The target is the bacterial 50S ribosomal protein L7/L12, or possibly one domain of it.

Target sequence: MGEKSTPATATEDKKFDVILDNYGSNKINVIKEIRSILGLGLKEAKSFVESTPKMIKSSISSIEAEEIKSKFNSLGAGVSIK

Starting antibody Fv, with heavy (H:) and light (L:) chains each numbered sequentially: VH: EVKLEESGGGLVQPGGSMKLSCVASGFDFNNGDMNWVRQSPEKGLEWVAEIMYTIFKPVTYYAESVKGRFTISSDKSKRSVYLQMNNLRAEDTGIYFCSLHYGNLLYWGQGTLVTVSS VL: QAVVTQESALTTSPGETVTLTCRSSTGAITGDVSPNWVQEKPDHLFTGLIGGTSNRVPGVPARFSGSLIGDKAALTITGAQTDDEAIYFCALSGLEGFVFGGGTKLTVL

Predicted starting complex, target first:
């Protein structure tokens, strides 16, 4: 039987917060990404992006935090992981 | 180097269906903002549909004139973007381009002609 | 729904400098809408030239430059060549897709 969950417990369960520091030079695509990640309406996503620095996600795994940072960096935005 | 190649155009009757394909290379497909744009003598260049990869899942957007009739989709393993066009109308006639928005720049394919005529 | 307006036609001569402009009905054009310039040559051959206001697409000659001038986006060709005879479209990025101008037919005589 295929087992999806092989490790019973993580040896380290650190949680991270991800902050959008600035939207950089590609504001429109940053708004689109925020809209998708947070499930926001268009106006709310635009407001979010214009109010940087602002927390995108809190208490998430290192892997997810780095994926978010990488995506926003590719759009030219600044992201911090704390 | 970005390369975009459209296919699948042709002649179709009003009310009919057609599927366009675009094979895309030369960029990180996970960061692609892929679009269909059409050109007609009556309306000039008109944006039709967009698929943008986000961290979780692709999001899609449509011009009001095609909502409910057209569906944009992609297959990452084939580096392909598709436009399924249903309930076609004469005003859908035009040359359809696959266009990439990447790094604030627009890249273009060669286009594929769609003719909707009885 | 923004309307993007361009000159319908302009004429220049080889060696001259010519500027094409792009205006939005919703107000002044800023970098937020990522102004793009696209060249169409015969048989519907589209080539991106400029994006993000002023960034040249790789391979585009340096004689093509983009800027914001007042409320408009502008494409300047410094030292026009006969080979630059084409239709030039302005594209502005919206939150859903793009809005294109009607195009400017540039004649080089």
């Amino acid at each position: 039987m295929g087992e999806k969950s092989t490790p019973a417990t993580a040896t380290e369960d650190k949680k991270f917060d991800v902050i959008l520091d600035n939207y950089g030079s590609n504001k429109i695509n940053v708004i689109k990404e925020i809209r998708s990640i947070l499930g926001l309406g268009l106006k709310e996503a635009k407001s979010f992006v214009e109010s940087t620095p602002k927390m995108i996600k809190s208490s998430i795994s290192s892997i997810e935090a780095e994926e978010i940072k990488s995506k926003f960096n590719s759009l030219g935005a600044g992201v911090s992981i704390k | 180097e970005v390369k975009l190649e459209e296919s699948g155009g042709g002649l179709v009757q009003p009310g009919g269906s057609m599927k366009l394909s675009c094979v895309a290379s030369g960029f990180d497909f996970n960061n692609g903002d892929m679009n269909w744009v059409r050109q007609s003598p009556e309306k000039g260049l008109e944006w039709v549909a967009e698929i943008m990869y986000t961290i979780f899942k692709p999001v899609t957007y449509y011009a009001e004139s095609v909502k409910g009739r057209f569906t944009i989709s992609s297959d990452k393993s084939k580096r392909s973007v598709y436009l399924q066009m249903n309930n076609l109308r004469a005003e859908d006639t035009g040359i359809y381009f696959c266009s990439l928005h990447y790094g604030n720049l627009l890249y273009w394919g060669q286009g594929t002609l769609v003719t909707v005529s009885s | 729904q923004a309307v993007v307006t361009q000159e319908s036609a302009l004429t220049t001569s080889p060696g001259e400098t010519v500027t094409l402009t792009c205006r939005s009905s919703t107000g002044a054009i800023t970098g937020d809408v990522s102004p793009n310039w696209v060249q169409e040559k015969p048989d519907h051959l589209f080539t991106g030239l400029i994006g993000g206001t002023s960034n040249r697409v790789p391979g585009v000659p340096a004689r093509f430059s983009g800027s914001l001038i007042g409320d408009k986006a502008a494409l300047t060709i410094t030292g026009a060549q006969t080979d630059d005879e084409a239709i030039y479209f302005c594209a502005l990025s919206g939150l859903e897709g793009f809005v294109f101008g009607g195009g400017t037919k540039l004649t080089v005589l």

Every structure and binding change here is a computer model's prediction, and none has been measured.

## Design 1: H:K57Y and L:L95R

With H:K57Y and L:L95R, is binding to the target tightened or loosened?

Result: Greatly loosened, the model predicts. Originally, H:K57 only grazes the target's S36, while L:L95 in CDR-L3 rests against I28, I31 and L42 (unprefixed residues are always the target's). The variant cannot be placed reliably. A charged arginine would suit that greasy patch poorly, but the two mutations cannot be judged separately.

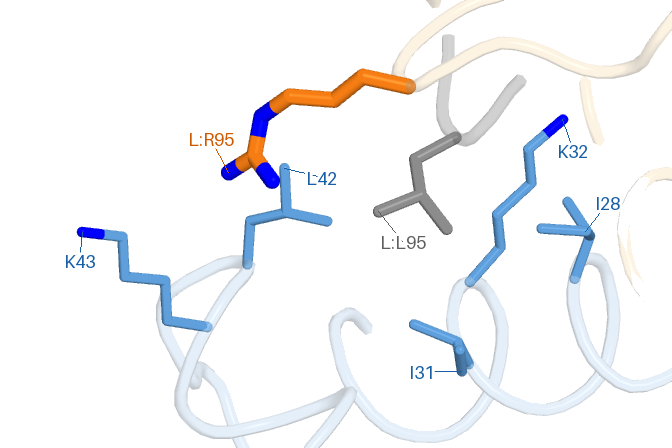
L:L95R overlaid on the earlier pose near I28, I31 and L42, with the old side chain gray, the new one orange and target residues blue. These views use one predicted model apiece and draw its polar contacts as dashes; some don't hold up in repeat predictions, and the text doesn't count them.

## Design 2: L:D32R

Relative to the incumbent, still the starting antibody, is L:D32R a tighter or a looser binder?

Result: Much looser, by prediction. L:D32 in CDR-L1 lies against K27 and forms a salt bridge with it. With arginine, the model finds no trustworthy pose, plausibly because an attractive charge pair becomes a repulsive one.

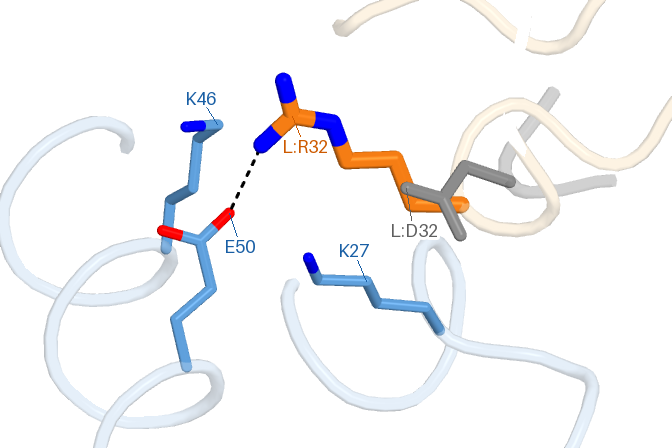
L:D32R with K27, K46 and E50 of the target.

## Design 3: L:D32P

Suppose someone swaps in L:D32P. Is that an upgrade for binding?

Result: No, a predicted downgrade. Again the pose is uncertain. Proline cannot reproduce the salt bridge to K27, and its ring may constrain the loop. Removing the negative charge appears costly even without adding a positive one.

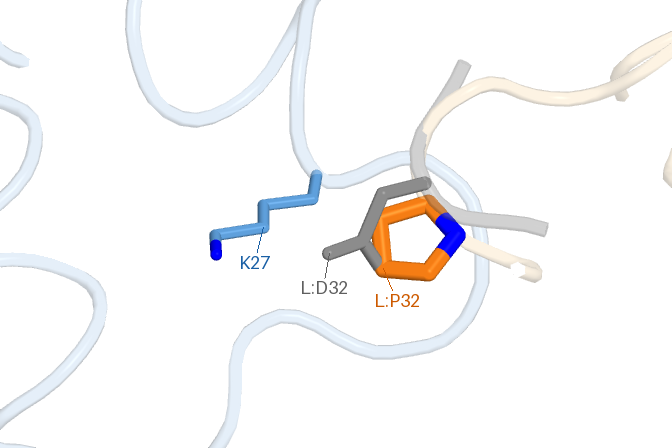
L:D32P beside K27.

## Design 4: H:F56Y

In which direction does H:F56Y shift affinity?

Result: Upward; predicted affinity rises. H:F56 in CDR-H2 leans on I37. Tyrosine keeps that contact, reaches the target's K57 and hydrogen-bonds to E64. The added hydroxyl probably helps by finding a polar partner while the ring stays on hydrophobic surface. This design becomes the incumbent.

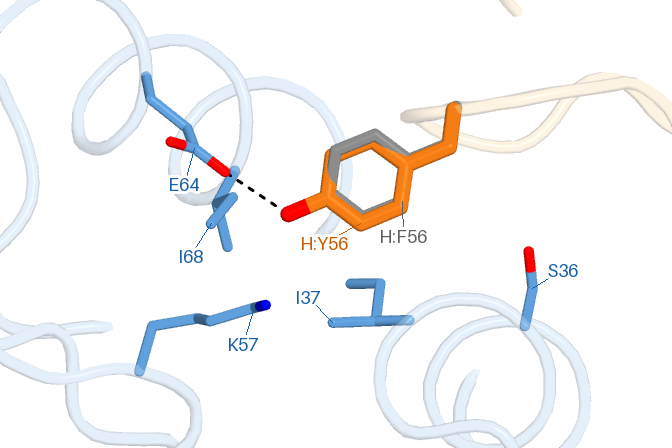
H:F56Y among the target's I37, K57 and E64.

## Design 5: H:T54D

Does H:T54D tighten or loosen binding?

Result: It loosens it, going by the model. H:T54 nestles against E33 and S36 and hydrogen-bonds to S36. Aspartate keeps that bond but trades contact with E33 for I37. Next door, H:I55 loses its backbone hydrogen bond to E33 and its contact with I37. Threonine's compact, neutral shape probably fits beside the acidic E33 better than another carboxylate does.

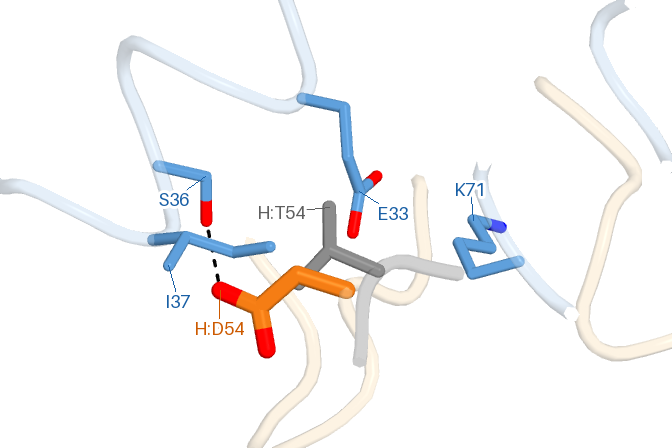
H:T54D with E33, S36 and I37.

## Design 6: H:N104G

Next to the incumbent, does H:N104G bind more tightly or more loosely?

Result: More loosely, as computed. H:N104 in CDR-H3 hydrogen-bonds to N26, whereas glycine makes no lasting contact. L:D32 also ends up near the target's like-charged E50. The asparagine may help to position the antibody along this target loop.

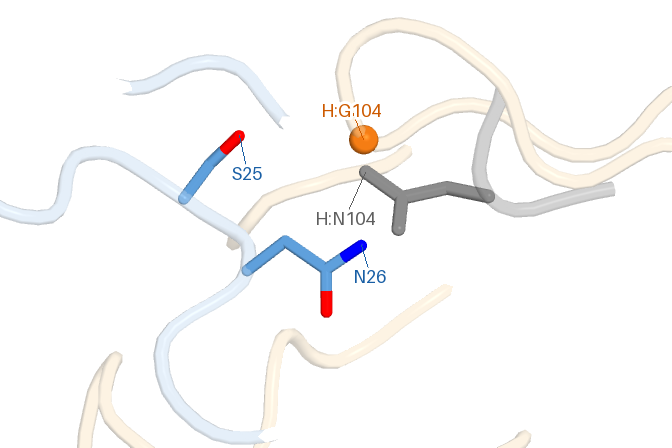
H:N104G next to S25 and N26.

## Design 7: L:G94L

Would swapping in L:G94L be an upgrade?

Result: No, more of a wash in the predictions. Glycine and leucine alike only skim I28 and K32. The extra hydrophobic bulk apparently finds little to bury itself against, and the incumbent keeps its glycine.

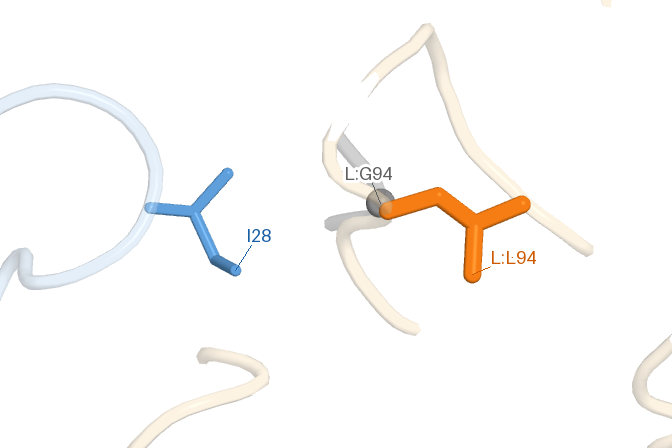
L:G94L near I28.

## Design 8: H:N31R and H:G103Q

Which way do H:N31R and H:G103Q together move affinity?

Result: Upward, according to the model. H:N31 in CDR-H1 touches S74 and hydrogen-bonds to it. Arginine stays against S74 but bonds to S70 instead, which its longer reach may favor. Neither glycine nor glutamine at H:103 makes a persistent target contact, though an indirect effect on CDR-H3 is possible. The gain belongs to the pair, and both mutations enter the incumbent.

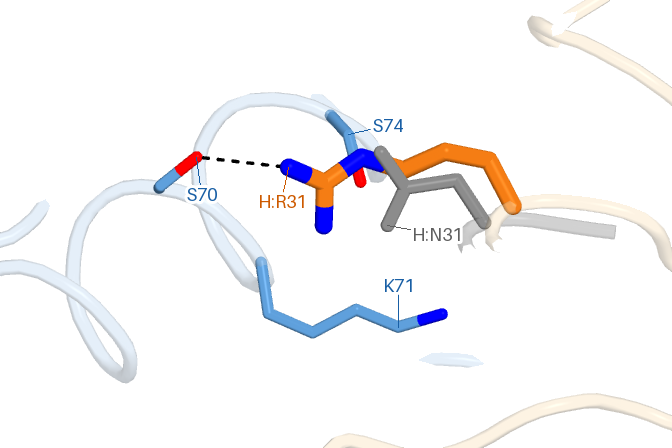
H:N31R alongside S70, K71 and S74.

## Design 9: H:Y53H

With H:Y53H, is the grip on the target tightened or loosened?

Result: Loosened, by the look of the prediction. H:Y53 makes a backbone hydrogen bond with K71, which histidine only brushes. H:R31 picks up contacts with K71, but H:D33 and H:M52 let go of N29, and L:L95 leaves I31. Since the lost bond at H:53 involves backbone, the tyrosine ring may act indirectly by supporting the loop's shape.

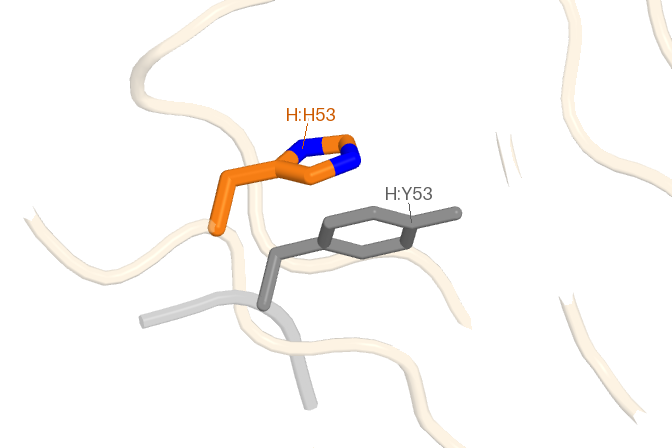
H:Y53H, with no target residue close enough to be drawn.

## Design 10: H:R31A

Is H:R31A a tighter or a looser binder than the incumbent?

Result: Looser, the model says. Alanine gives up arginine's hydrogen bond to S70 and has only glancing contact with K71 and S74. A backbone hydrogen bond from H:N30 to K71 appears but seemingly cannot compensate. This suggests that H:31 benefits from a polar side chain able to reach the serines, though it does not rank arginine against the original asparagine.

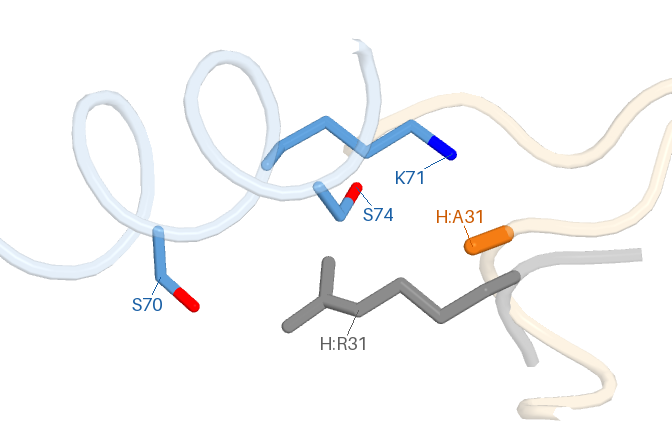
H:R31A with S70, K71 and S74.

## Design 11: L:D32Y

Suppose L:D32Y goes in. Does that count as an upgrade?

Result: No, a large predicted downgrade. In the incumbent, L:D32 sits against Y23 and K27, with a hydrogen bond to the first and a salt bridge to the second. Tyrosine still touches both but makes neither bond. Along with the arginine and proline designs, this suggests that the carboxylate matters more than filling the space.

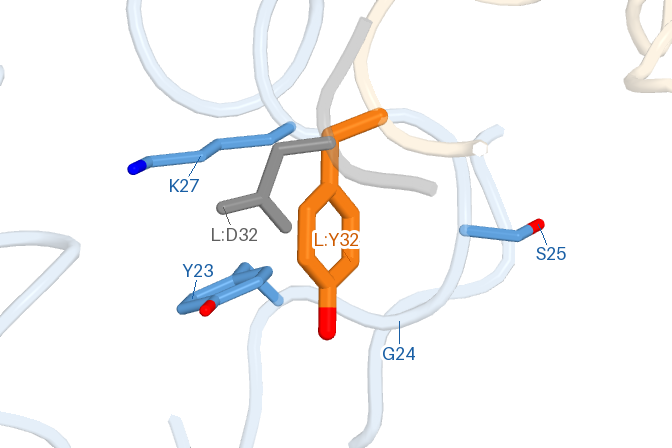
L:D32Y near Y23 and K27.

## Design 12: H:D33H and L:G94L

Where do H:D33H and L:G94L send affinity?

Result: Sharply downward, in the model. H:D33 hydrogen-bonds to N29, while histidine makes only passing contact with N29 and K71. CDR-H2 suffers too, as H:T54 loses its bond to S36 and H:I55 its backbone bond to E33. L:L94 again stays marginal. Because L:G94L alone made little predicted difference on an earlier incumbent, the histidine is the likelier cause.

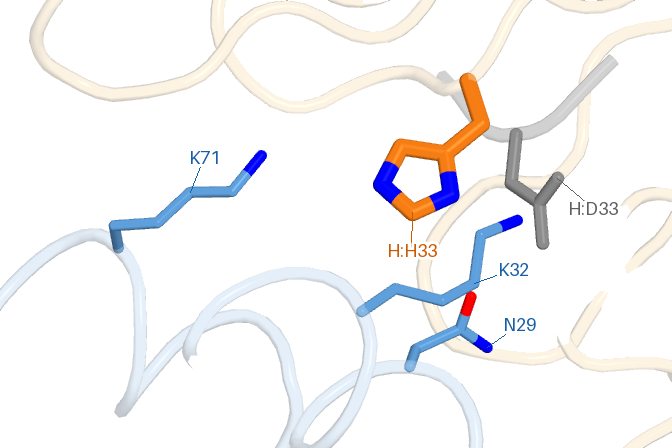
H:D33H with N29, K32 and K71.

## Design 13: H:Y53N and L:D32G

Do H:Y53N and L:D32G tighten or loosen binding?

Result: They loosen predicted binding greatly. Asparagine at H:53 loses the backbone bond with K71. Glycine at L:32 gives up the bonds to Y23 and K27, making a backbone-to-backbone hydrogen bond with I28 instead. Elsewhere, H:D33 switches from N29 to a salt bridge with K71. Other mutations at both positions have also fared poorly, so either or both could be responsible.

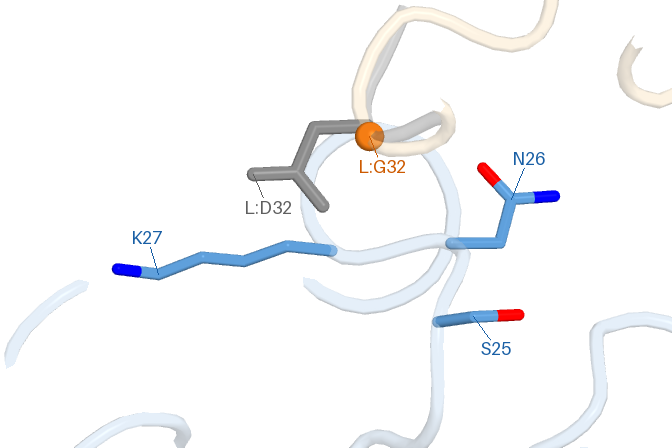
L:D32G near S25, N26 and K27, with the old binder overlaid on the new pose.

## Design 14: H:E50G

Compared with the incumbent, is H:E50G tighter or looser?

Result: Far looser, as modelled. H:E50 forms a salt bridge with K32, and glycine has no stable contact with the target. H:D33 takes over the lysine but abandons N29, while H:M52 also leaves N29 and H:I55 loses its backbone bond to E33. The glutamate seems to hold K32 in a way that lets the neighboring contacts form, and a substitute salt bridge does not restore that arrangement.

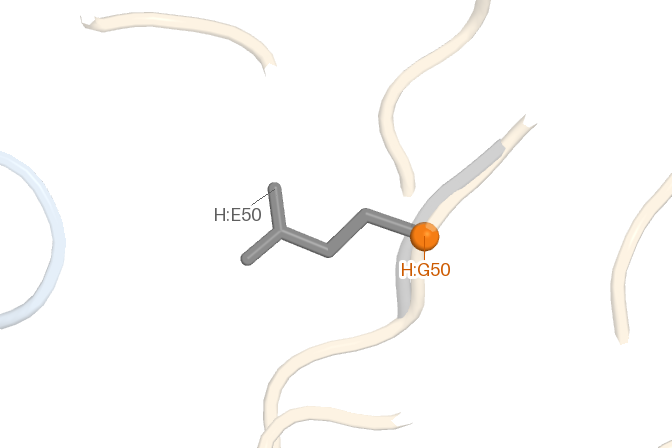
H:E50G with the old binder overlaid on the new pose and no target residue close enough to be drawn.

## Design 15: H:I55V

If someone swaps in H:I55V, is that an upgrade?

Result: Yes, a predicted upgrade. Isoleucine contacts E33, I37, E67 and I68. Valine keeps the backbone hydrogen bond to E33 but rests against I68 and K71, and H:Y56 settles against the target's K57 and E64. A side chain shorter by one carbon, still branched and hydrophobic, may let the loop seat more comfortably. This design is the new incumbent.

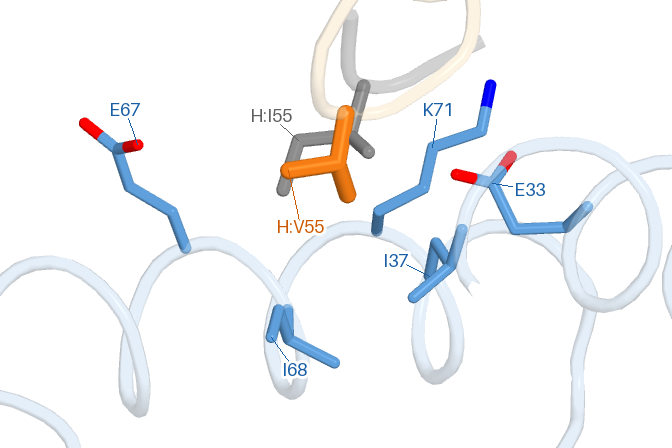
H:I55V amid E33, I37, E67, I68 and K71.

## Design 16: H:R31N and H:T54S

In which direction do H:R31N and H:T54S push affinity?

Result: Downward; computed affinity drops. Asparagine keeps arginine's contacts with S70 and S74 and adds a backbone hydrogen bond with S74. Serine bonds to E33 as well as S36 but lacks threonine's snug contact with them. Farther off, H:D33 and H:M52 release N29, and L:D32 loses its bond to Y23. Those losses may outweigh the new hydrogen bonds, though neither mutation can be singled out.

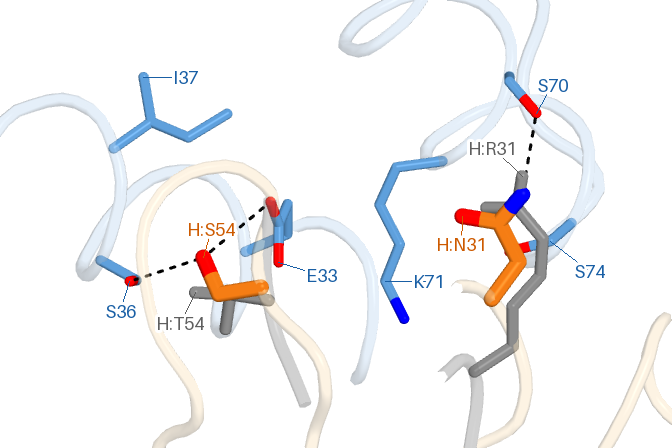
H:R31N and H:T54S with E33, S36, S70 and S74.

## Design 17: H:N30G and L:L95W

With H:N30G and L:L95W, is binding tightened or loosened?

Result: Greatly loosened, by prediction. H:30 has no persistent target contact before or after. Tryptophan keeps leucine's partners I28, I31 and L42, and adds contact and a backbone hydrogen bond with K32. Yet H:D33 and H:M52 lose N29, and H:N104 no longer lies against N26. The bulky ring may displace the target, or glycine may unsettle CDR-H1; this design cannot distinguish the two.

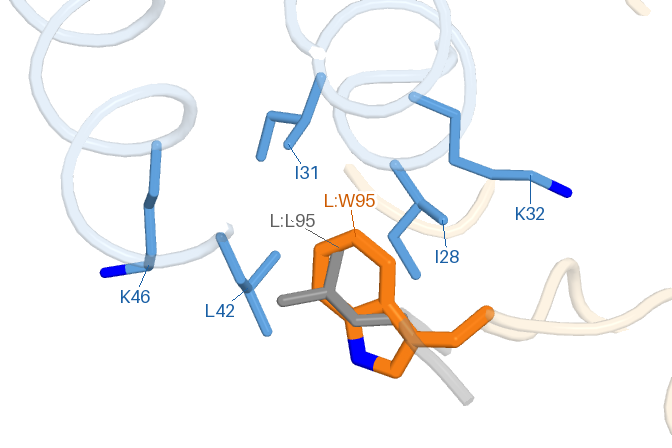
L:L95W among I28, I31, K32 and L42.

## The best design

The best overall is design 15, which carries H:N31R, H:I55V, H:F56Y and H:G103Q. It is predicted to bind far better than the starting antibody, with a confidently modelled interface.

Final sequence: VH: EVKLEESGGGLVQPGGSMKLSCVASGFDFNRGDMNWVRQSPEKGLEWVAEIMYTVYKPVTYYAESVKGRFTISSDKSKRSVYLQMNNLRAEDTGIYFCSLHYQNLLYWGQGTLVTVSS VL: QAVVTQESALTTSPGETVTLTCRSSTGAITGDVSPNWVQEKPDHLFTGLIGGTSNRVPGVPARFSGSLIGDKAALTITGAQTDDEAIYFCALSGLEGFVFGGGTKLTVL

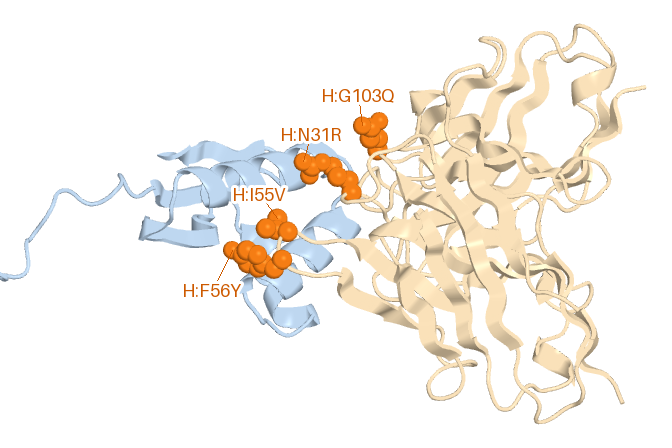
The whole final complex, with the target pale blue, the binder pale orange and side chains that differ from the start as orange spheres.

## What this target wants

Above all, the predictions favor acidic partners for the target's lysines: L:D32 for K27, with a hydrogen bond to Y23, and H:E50 for K32. They also favor aspartate at H:33 and asparagine at H:104, which bond to N29 and to S25 and N26, respectively. Several poorer designs lose the N29 contacts of H:D33 and H:M52, so those are worth watching even after a distant mutation.

In CDR-H2, the model prefers tyrosine at H:53, neutral threonine at H:54 beside E33 and S36, compact valine at H:55 against I68, and tyrosine at H:56, whose ring covers I37 while its hydroxyl can reach E64. At H:31, a polar side chain that reaches S70 and S74 does better than alanine. Leucine at L:95 looks well matched to I28, I31 and L42, although its replacements were only tried alongside other mutations.

The predictions argue against removing or reversing the acidic anchors, putting an acid beside E33, and trimming hydrogen-bonding side chains to glycine or alanine. Extra bulk at L:94 brings no modelled benefit, and new local contacts tend to pay off only when the rest of the interface stays in place.